# Mutations in a minibinder against a DUF234 domain-containing protein

The target was a DUF234 domain-containing protein from Mobiluncus mulieris.

Target sequence: MYTGRAAFQATVAPELNSFMGLGFEQIVADLFDRANTAGELAESYPTRGRWWGTDPDTRQAEEIDLVAGSKTTTLFMEAKWVNRPIGLDVLETLERRSTLVPTPRKRQKHYAIYAKQGFTSELVALAEKRPDLALYSFL

Starting binder sequence: MRKIEILEVNLAEDFEKAADEAIEFAKDVLSPEDVRDILEAMLEADNDSILEFEKGNNTLIMIYDPDTKTVKLIKITIQ

Computed backbone of the complex, before any changes:
Amino acid sequence: MYTGRAAFQATVAPELNSFMGLGFEQIVADLFDRANTAGELAESYPTRGRWWGTDPDTRQAEEIDLVAGSKTTTLFMEAKWVNRPIGLDVLETLERRSTLVPTPRKRQKHYAIYAKQGFTSELVALAEKRPDLALYSFL
Amino acid sequence: MRKIEILEVNLAEDFEKAADEAIEFAKDVLSPEDVRDILEAMLEADNDSILEFEKGNNTLIMIYDPDTKTVKLIKITIQ
């Protein structure tokens, strides 16, 4: 098990300082690529991509910035750079969007959320009960 | 310098032919199993999708039209 805070500060924080106005999603993708290559994630994910589509019920455009795949798992990931703890609403939105992504039914779905200021106690408690949900805090 | 390659396949007419062509086209970016799984999921979906994958100097984009059951694959290689 990789401790997210220490590894984040040693690996990612200097890159944040050097990227001067780059999108946060690119930084999260770079972090994911490094952890994936180093064997620090629960699984190895040979593929990484992005998804866009239209929700056929609401007719609204939707996007997921990181969709990664292994033989058994599709990982959906959301990154939030906001000055508040992230709660269940972000997970619920990510789960809803994931139903629109063309993924095989036989692959299990896992979720990850990266947040600047951490998470609400309700979301943390949920993640402790759900092995398919991982939470990473930058601070 | 960029090289751009384009392939269009129809999932409803002959899925196995479409899968074989897409697998060969995407081999630098996605495994055969991943391509096939994505195409199977697209064929069953009612919504449009755009997927973008990056590996090395290659970017693969897959654009699914649920009305025609076609996928346009675009591969961009930085040389």

All structures and outcomes were computed predictions, with nothing measured in the laboratory.

## A26G/D37E/I78V

The A26G/D37E/I78V mutant was a better predicted binder than the starting design and became the current lead. In binder helix 2, E37 lay against target P104 and formed a salt bridge with R107, as D37 had. The longer glutamate may have reached the arginine more comfortably, but the mutations at 26 and 78, although without steady target contacts, could also have contributed.

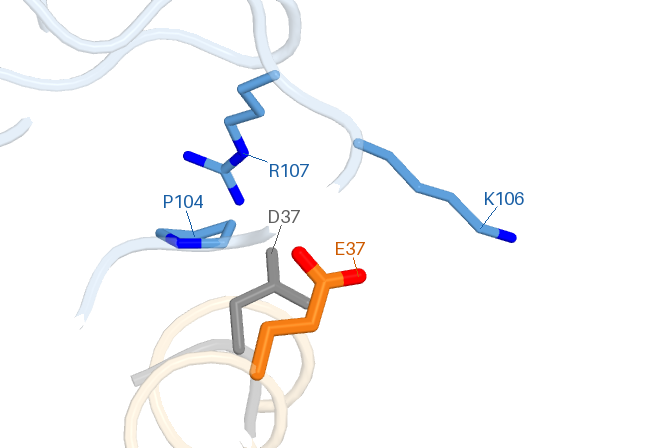
D37E beside target P104, K106 and R107, with the old side chain gray, the new one orange and target residues blue. Dashes in these pictures mark polar contacts in a single prediction; some don't hold up in repeat predictions, and the text doesn't count them.

## D34E/I38S

Predicted affinity fell steeply with D34E/I38S. Binder position 34 traded its salt bridge to target R107 for packing against T47, and serine lost the light contact that I38 had made with target P102 and P104. New salt bridges from helix 2 to target K106 apparently could not compensate, and binder N47 and D48 each lost a hydrogen bond as well.

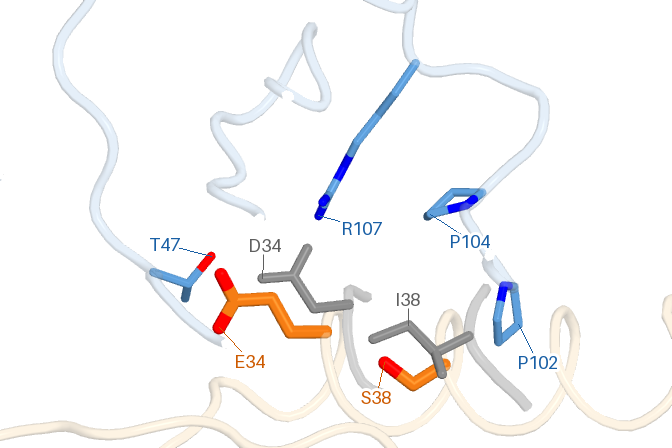
D34E/I38S with target T47, P102, P104 and R107.

## S49L/E52R

S49L/E52R was strongly disfavored by the calculation. In the current lead, binder S49 on strand 2 hydrogen-bonded to target W51 and rested against P102, while binder E52 paired through its backbone with target R50. The mutant could not be placed reliably, so crowding by leucine and repulsion between the arginines were only plausible explanations.

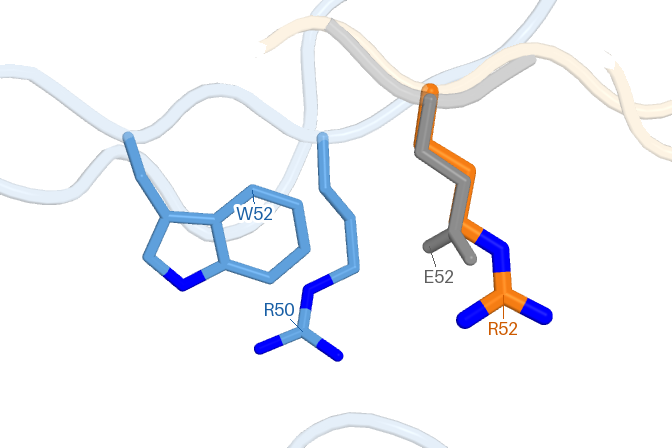
E52R laid onto the earlier design's pose, beside target R50 and W52.

## E52K/E54S

E52K/E54S gave a much poorer predicted binder. Both strand 2 positions kept their backbone hydrogen bonds, to target R50 and R48 respectively, but the salt bridge from binder E54 to target R48 disappeared. Removing two acids and adding a lysine probably made the strand a poor electrostatic match for these arginines.

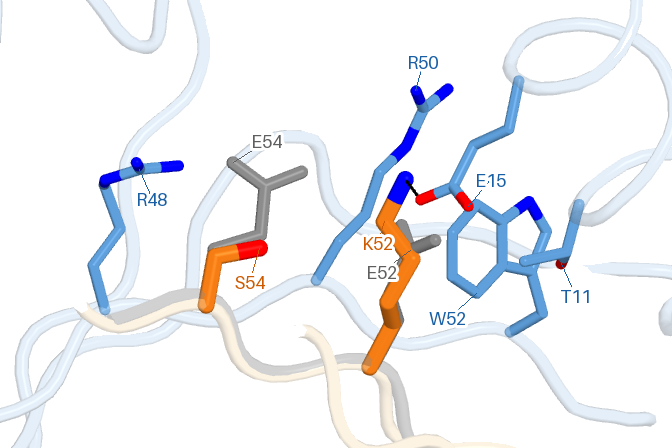
E52K/E54S near target R48, R50 and W52, with the old binder laid onto the new pose.

## E40W/D48Q

With E40W/D48Q, predicted binding was reduced. The helix 2 tryptophan lay against target R105, which E40 had only grazed. On strand 2, Q48 still hydrogen-bonded to target T54 but lacked the aspartate's packing against G53 and T54, and binder E37 lost its salt bridge to target R107. These losses may have outweighed the added aromatic contact.

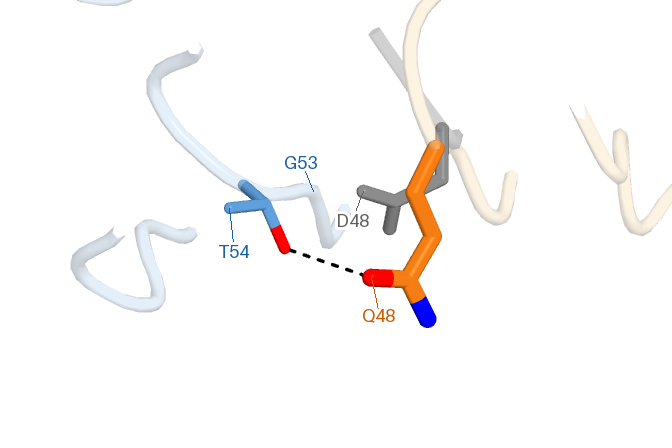
D48Q with target G53 and T54.

## M42V/D48Q

Predicted affinity dropped sharply for M42V/D48Q. Valine preserved the helix 2 contact with target P102, but binder L51 lost its own contact with that proline, and Q48 again gave up packing on target G53 and T54. The shorter, branched valine may have disturbed the nonpolar cluster around the proline, although neither mutation was tested alone.

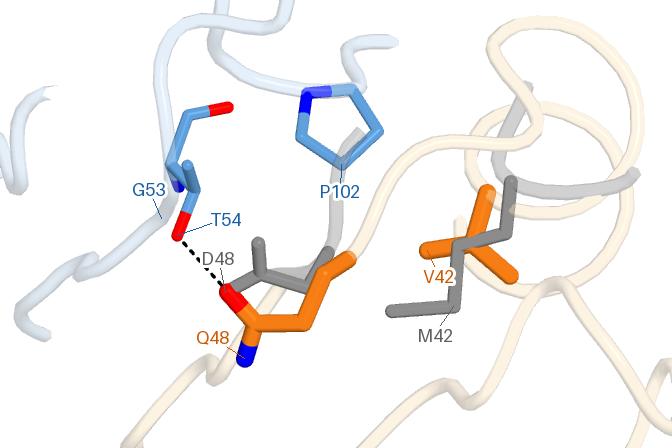
M42V/D48Q with target G53, T54 and P102.

## N47L/S49W/E54T

The calculation heavily disfavored N47L/S49W/E54T, and no dependable bound arrangement emerged. In the current lead, binder N47 hydrogen-bonded to the backbone of target L100, S49 bonded to target W51, and E54 formed an ion pair with target R48. Leucine has no polar side-chain group, tryptophan is far bulkier than serine and threonine is uncharged, so any of them could have been responsible.

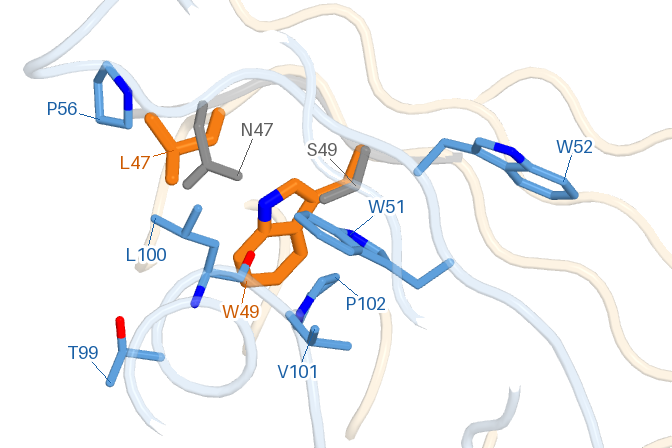
N47L/S49W laid onto the earlier design's pose, near target W51, P56, L100 and P102.

## F53Y/D67E/I76V

Predicted affinity rose with F53Y/D67E/I76V, and all three mutations were carried forward. On strand 2, F53 had only brushed target R48 and G49, whereas tyrosine packed against both and against T47. Binder positions 67 and 76 had no persistent target contact. A ring tipped with a hydroxyl seemed to suit this partly polar patch and was the likeliest source of the gain, though its effect was not isolated.

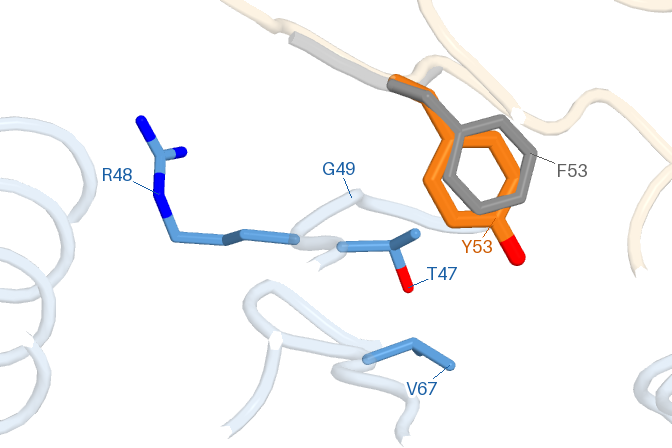
F53Y with target T47, R48, G49 and V67.

## S49T/L51N/E52G

S49T/L51N/E52G was a far poorer predicted binder than the current lead, and its position on the target was uncertain. Binder S49 and L51 had both touched target W51 and P102, and E52 had lain against target W52. A polar asparagine may have weakened the hydrophobic contact, while threonine added bulk and glycine could have loosened the strand.

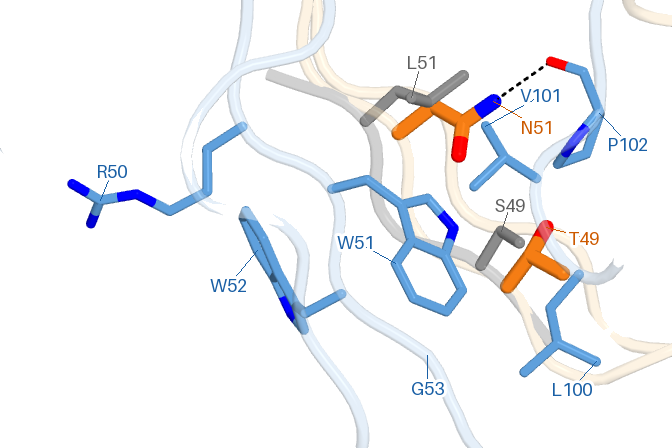
S49T/L51N with target W51, W52, L100 and P102.

## I38Y/M42A/Y53Q

I38Y/M42A/Y53Q lowered predicted affinity. Binder Y38 and A42 both touched target P102, and Q53 gained hydrogen bonds to target T47 and the V67 backbone while losing contact with G49. Elsewhere, binder L30 no longer packed against target T47, and E37 lost its salt bridge to target R107. The new hydrogen bonds apparently did not repay these losses.

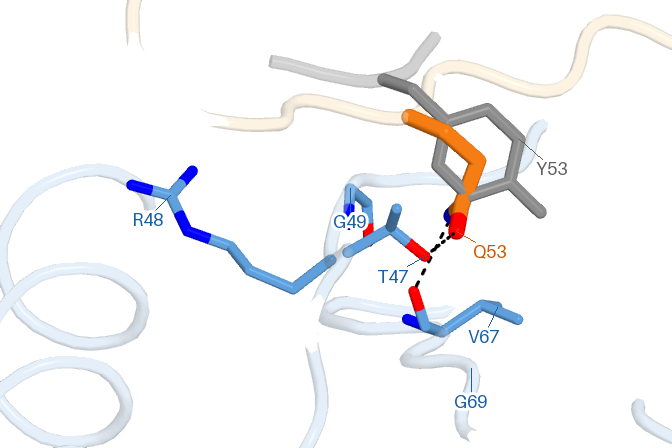
Y53Q with target T47, R48, G49 and V67.

## L30R/M42W/S49M

Predicted binding was greatly reduced by L30R/M42W/S49M. Binder L30, in a loop, had rested on target T47, while M42 and S49 had shared target P102. The modelled complex was too uncertain to define new contacts. Two larger side chains may have overfilled the space around the proline, and arginine added positive charge near an already basic surface.

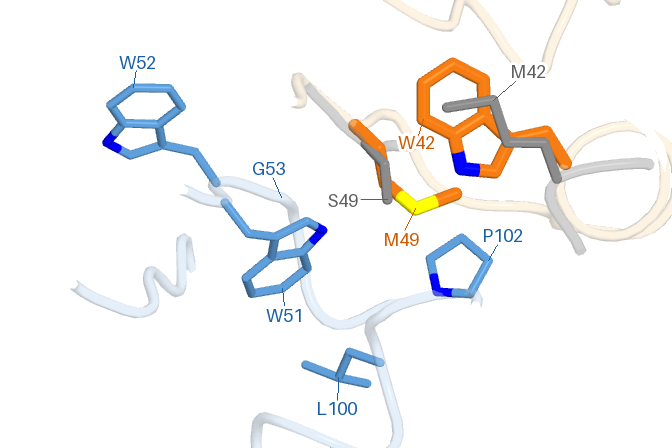
M42W/S49M with target W51, W52, L100 and P102.

## E37S/E54F

E37S/E54F produced a large fall in predicted affinity. Binder S37 still touched target P104 and F54 kept the backbone bond to target R48, but the salt bridges to R107 and R48 were both gone. Binder A41 and Y53 also lost some packing. The result suggested that shape and backbone pairing could not substitute for complementary charge.

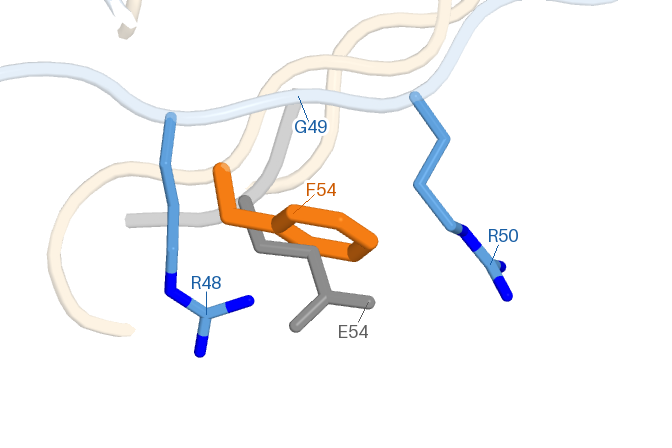
E54F with target R48, G49 and R50.

## I50M/L51A/Y53M

The I50M/L51A/Y53M mutant was a much poorer predicted binder, with no trustworthy placement on the target. Binder I50 had paired with and packed against target W52, L51 had covered target W51 and P102, and Y53 had spanned target T47 to G49. Alanine was probably too small to replace leucine, and flexible methionines may have fitted less well than a branched side chain and a ring.

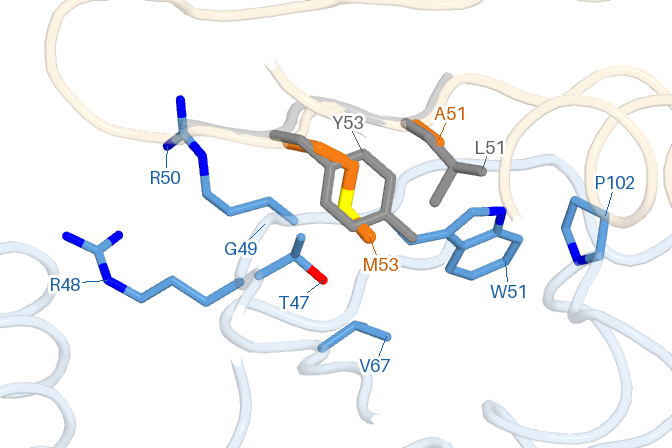
L51A/Y53M with target T47, R48, G49, W51 and P102.

## R2I/E37D/L43D

R2I/E37D/L43D was disfavored by the calculation. Binder D37 remained against target P104 but lost the salt bridge to R107, while binder positions 2 and 43 had no lasting target contact. Aspartate had made that bridge in the starting design, so its shorter reach was at most a partial explanation; L43D might also have destabilized helix 2.

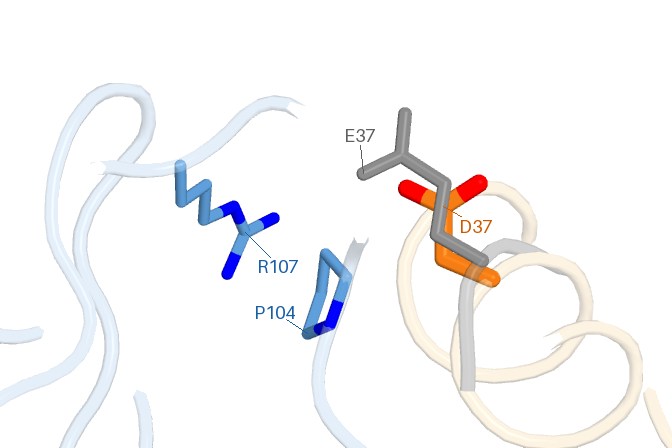
E37D with target P104 and R107.

## D46N/I74T

Predicted binding improved with D46N/I74T, which became the current lead. Neither binder position, 46 in a loop or 74 on strand 4, steadily touched the target before or after mutation, so the contacts did not explain the gain.

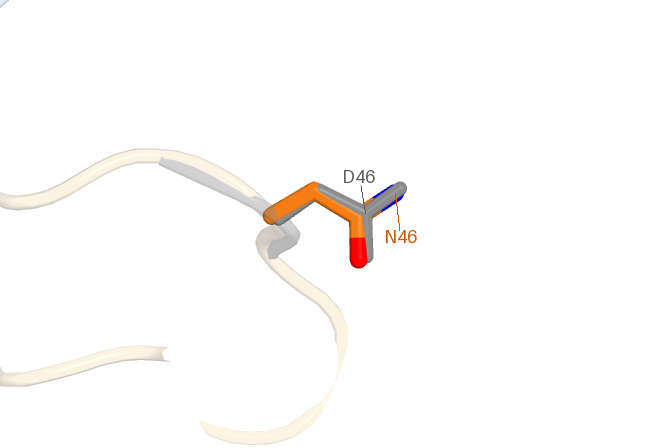
D46N, with no target residue close enough to be drawn.

## D34T/N47Q/I50L

D34T/N47Q/I50L sharply reduced predicted binding. At binder position 34, the salt bridge to target R107 became a hydrogen bond, and Q47 stayed against target P56 but lost the bond to the L100 backbone. Binder L50 retained the isoleucine's contacts with target W52. The altered polar interactions were the more visible explanation, although leucine's lower preference for strands may also have mattered.

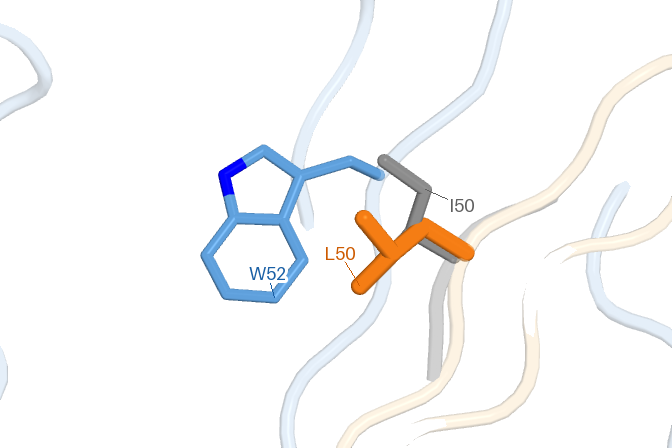
I50L with target W52.

## A26G/D37E/D46N/F53Y/D67E/I74T/I76V/I78V

The best design combined A26G/D37E/I78V, F53Y/D67E/I76V and D46N/I74T. It was a far better predicted binder than the starting design, and its interface was modelled with confidence.

Final binder sequence: MRKIEILEVNLAEDFEKAADEAIEFGKDVLSPEDVREILEAMLEANNDSILEYEKGNNTLIMIYDPETKTVKLTKVTVQ

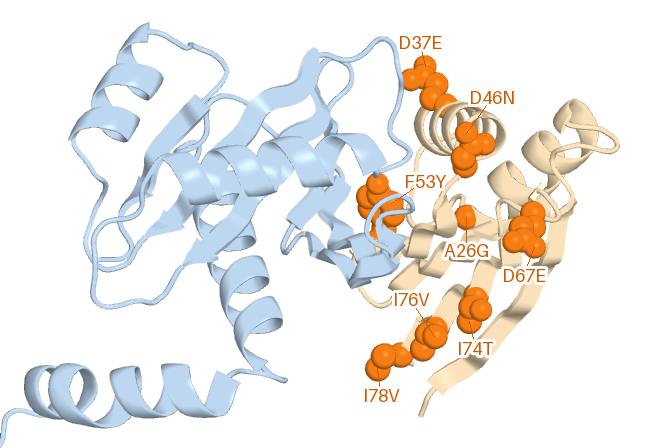
The final complex, with the target pale blue, the binder pale orange and side chains that differ from the start as orange spheres.

The predictions favored a binder whose strand 2 paired with the target's strand, through backbone bonds from I50, E52 and E54 to target W52, R50 and R48. Along that strand they favored a small, polar S49 and a hydrophobic L51 against target W51 and P102, tyrosine at 53 over target T47 to G49, and the short polar side chains of N47 and D48 toward target L100 and T54. Binder A41 and M42 completed the nonpolar packing around target P102, and L30 covered target T47. Acids suited the surrounding arginines: binder D34 and E37 bridged to target R107, E44 to target R105, and E54 to target R48.

The calculations disfavored mutants that enlarged binder S49, shrank L51 or made it polar, replaced M42, lengthened N47 or D48, or removed acids facing the target's arginines. Because mutations always came in groups, these preferences for single positions remained inferences.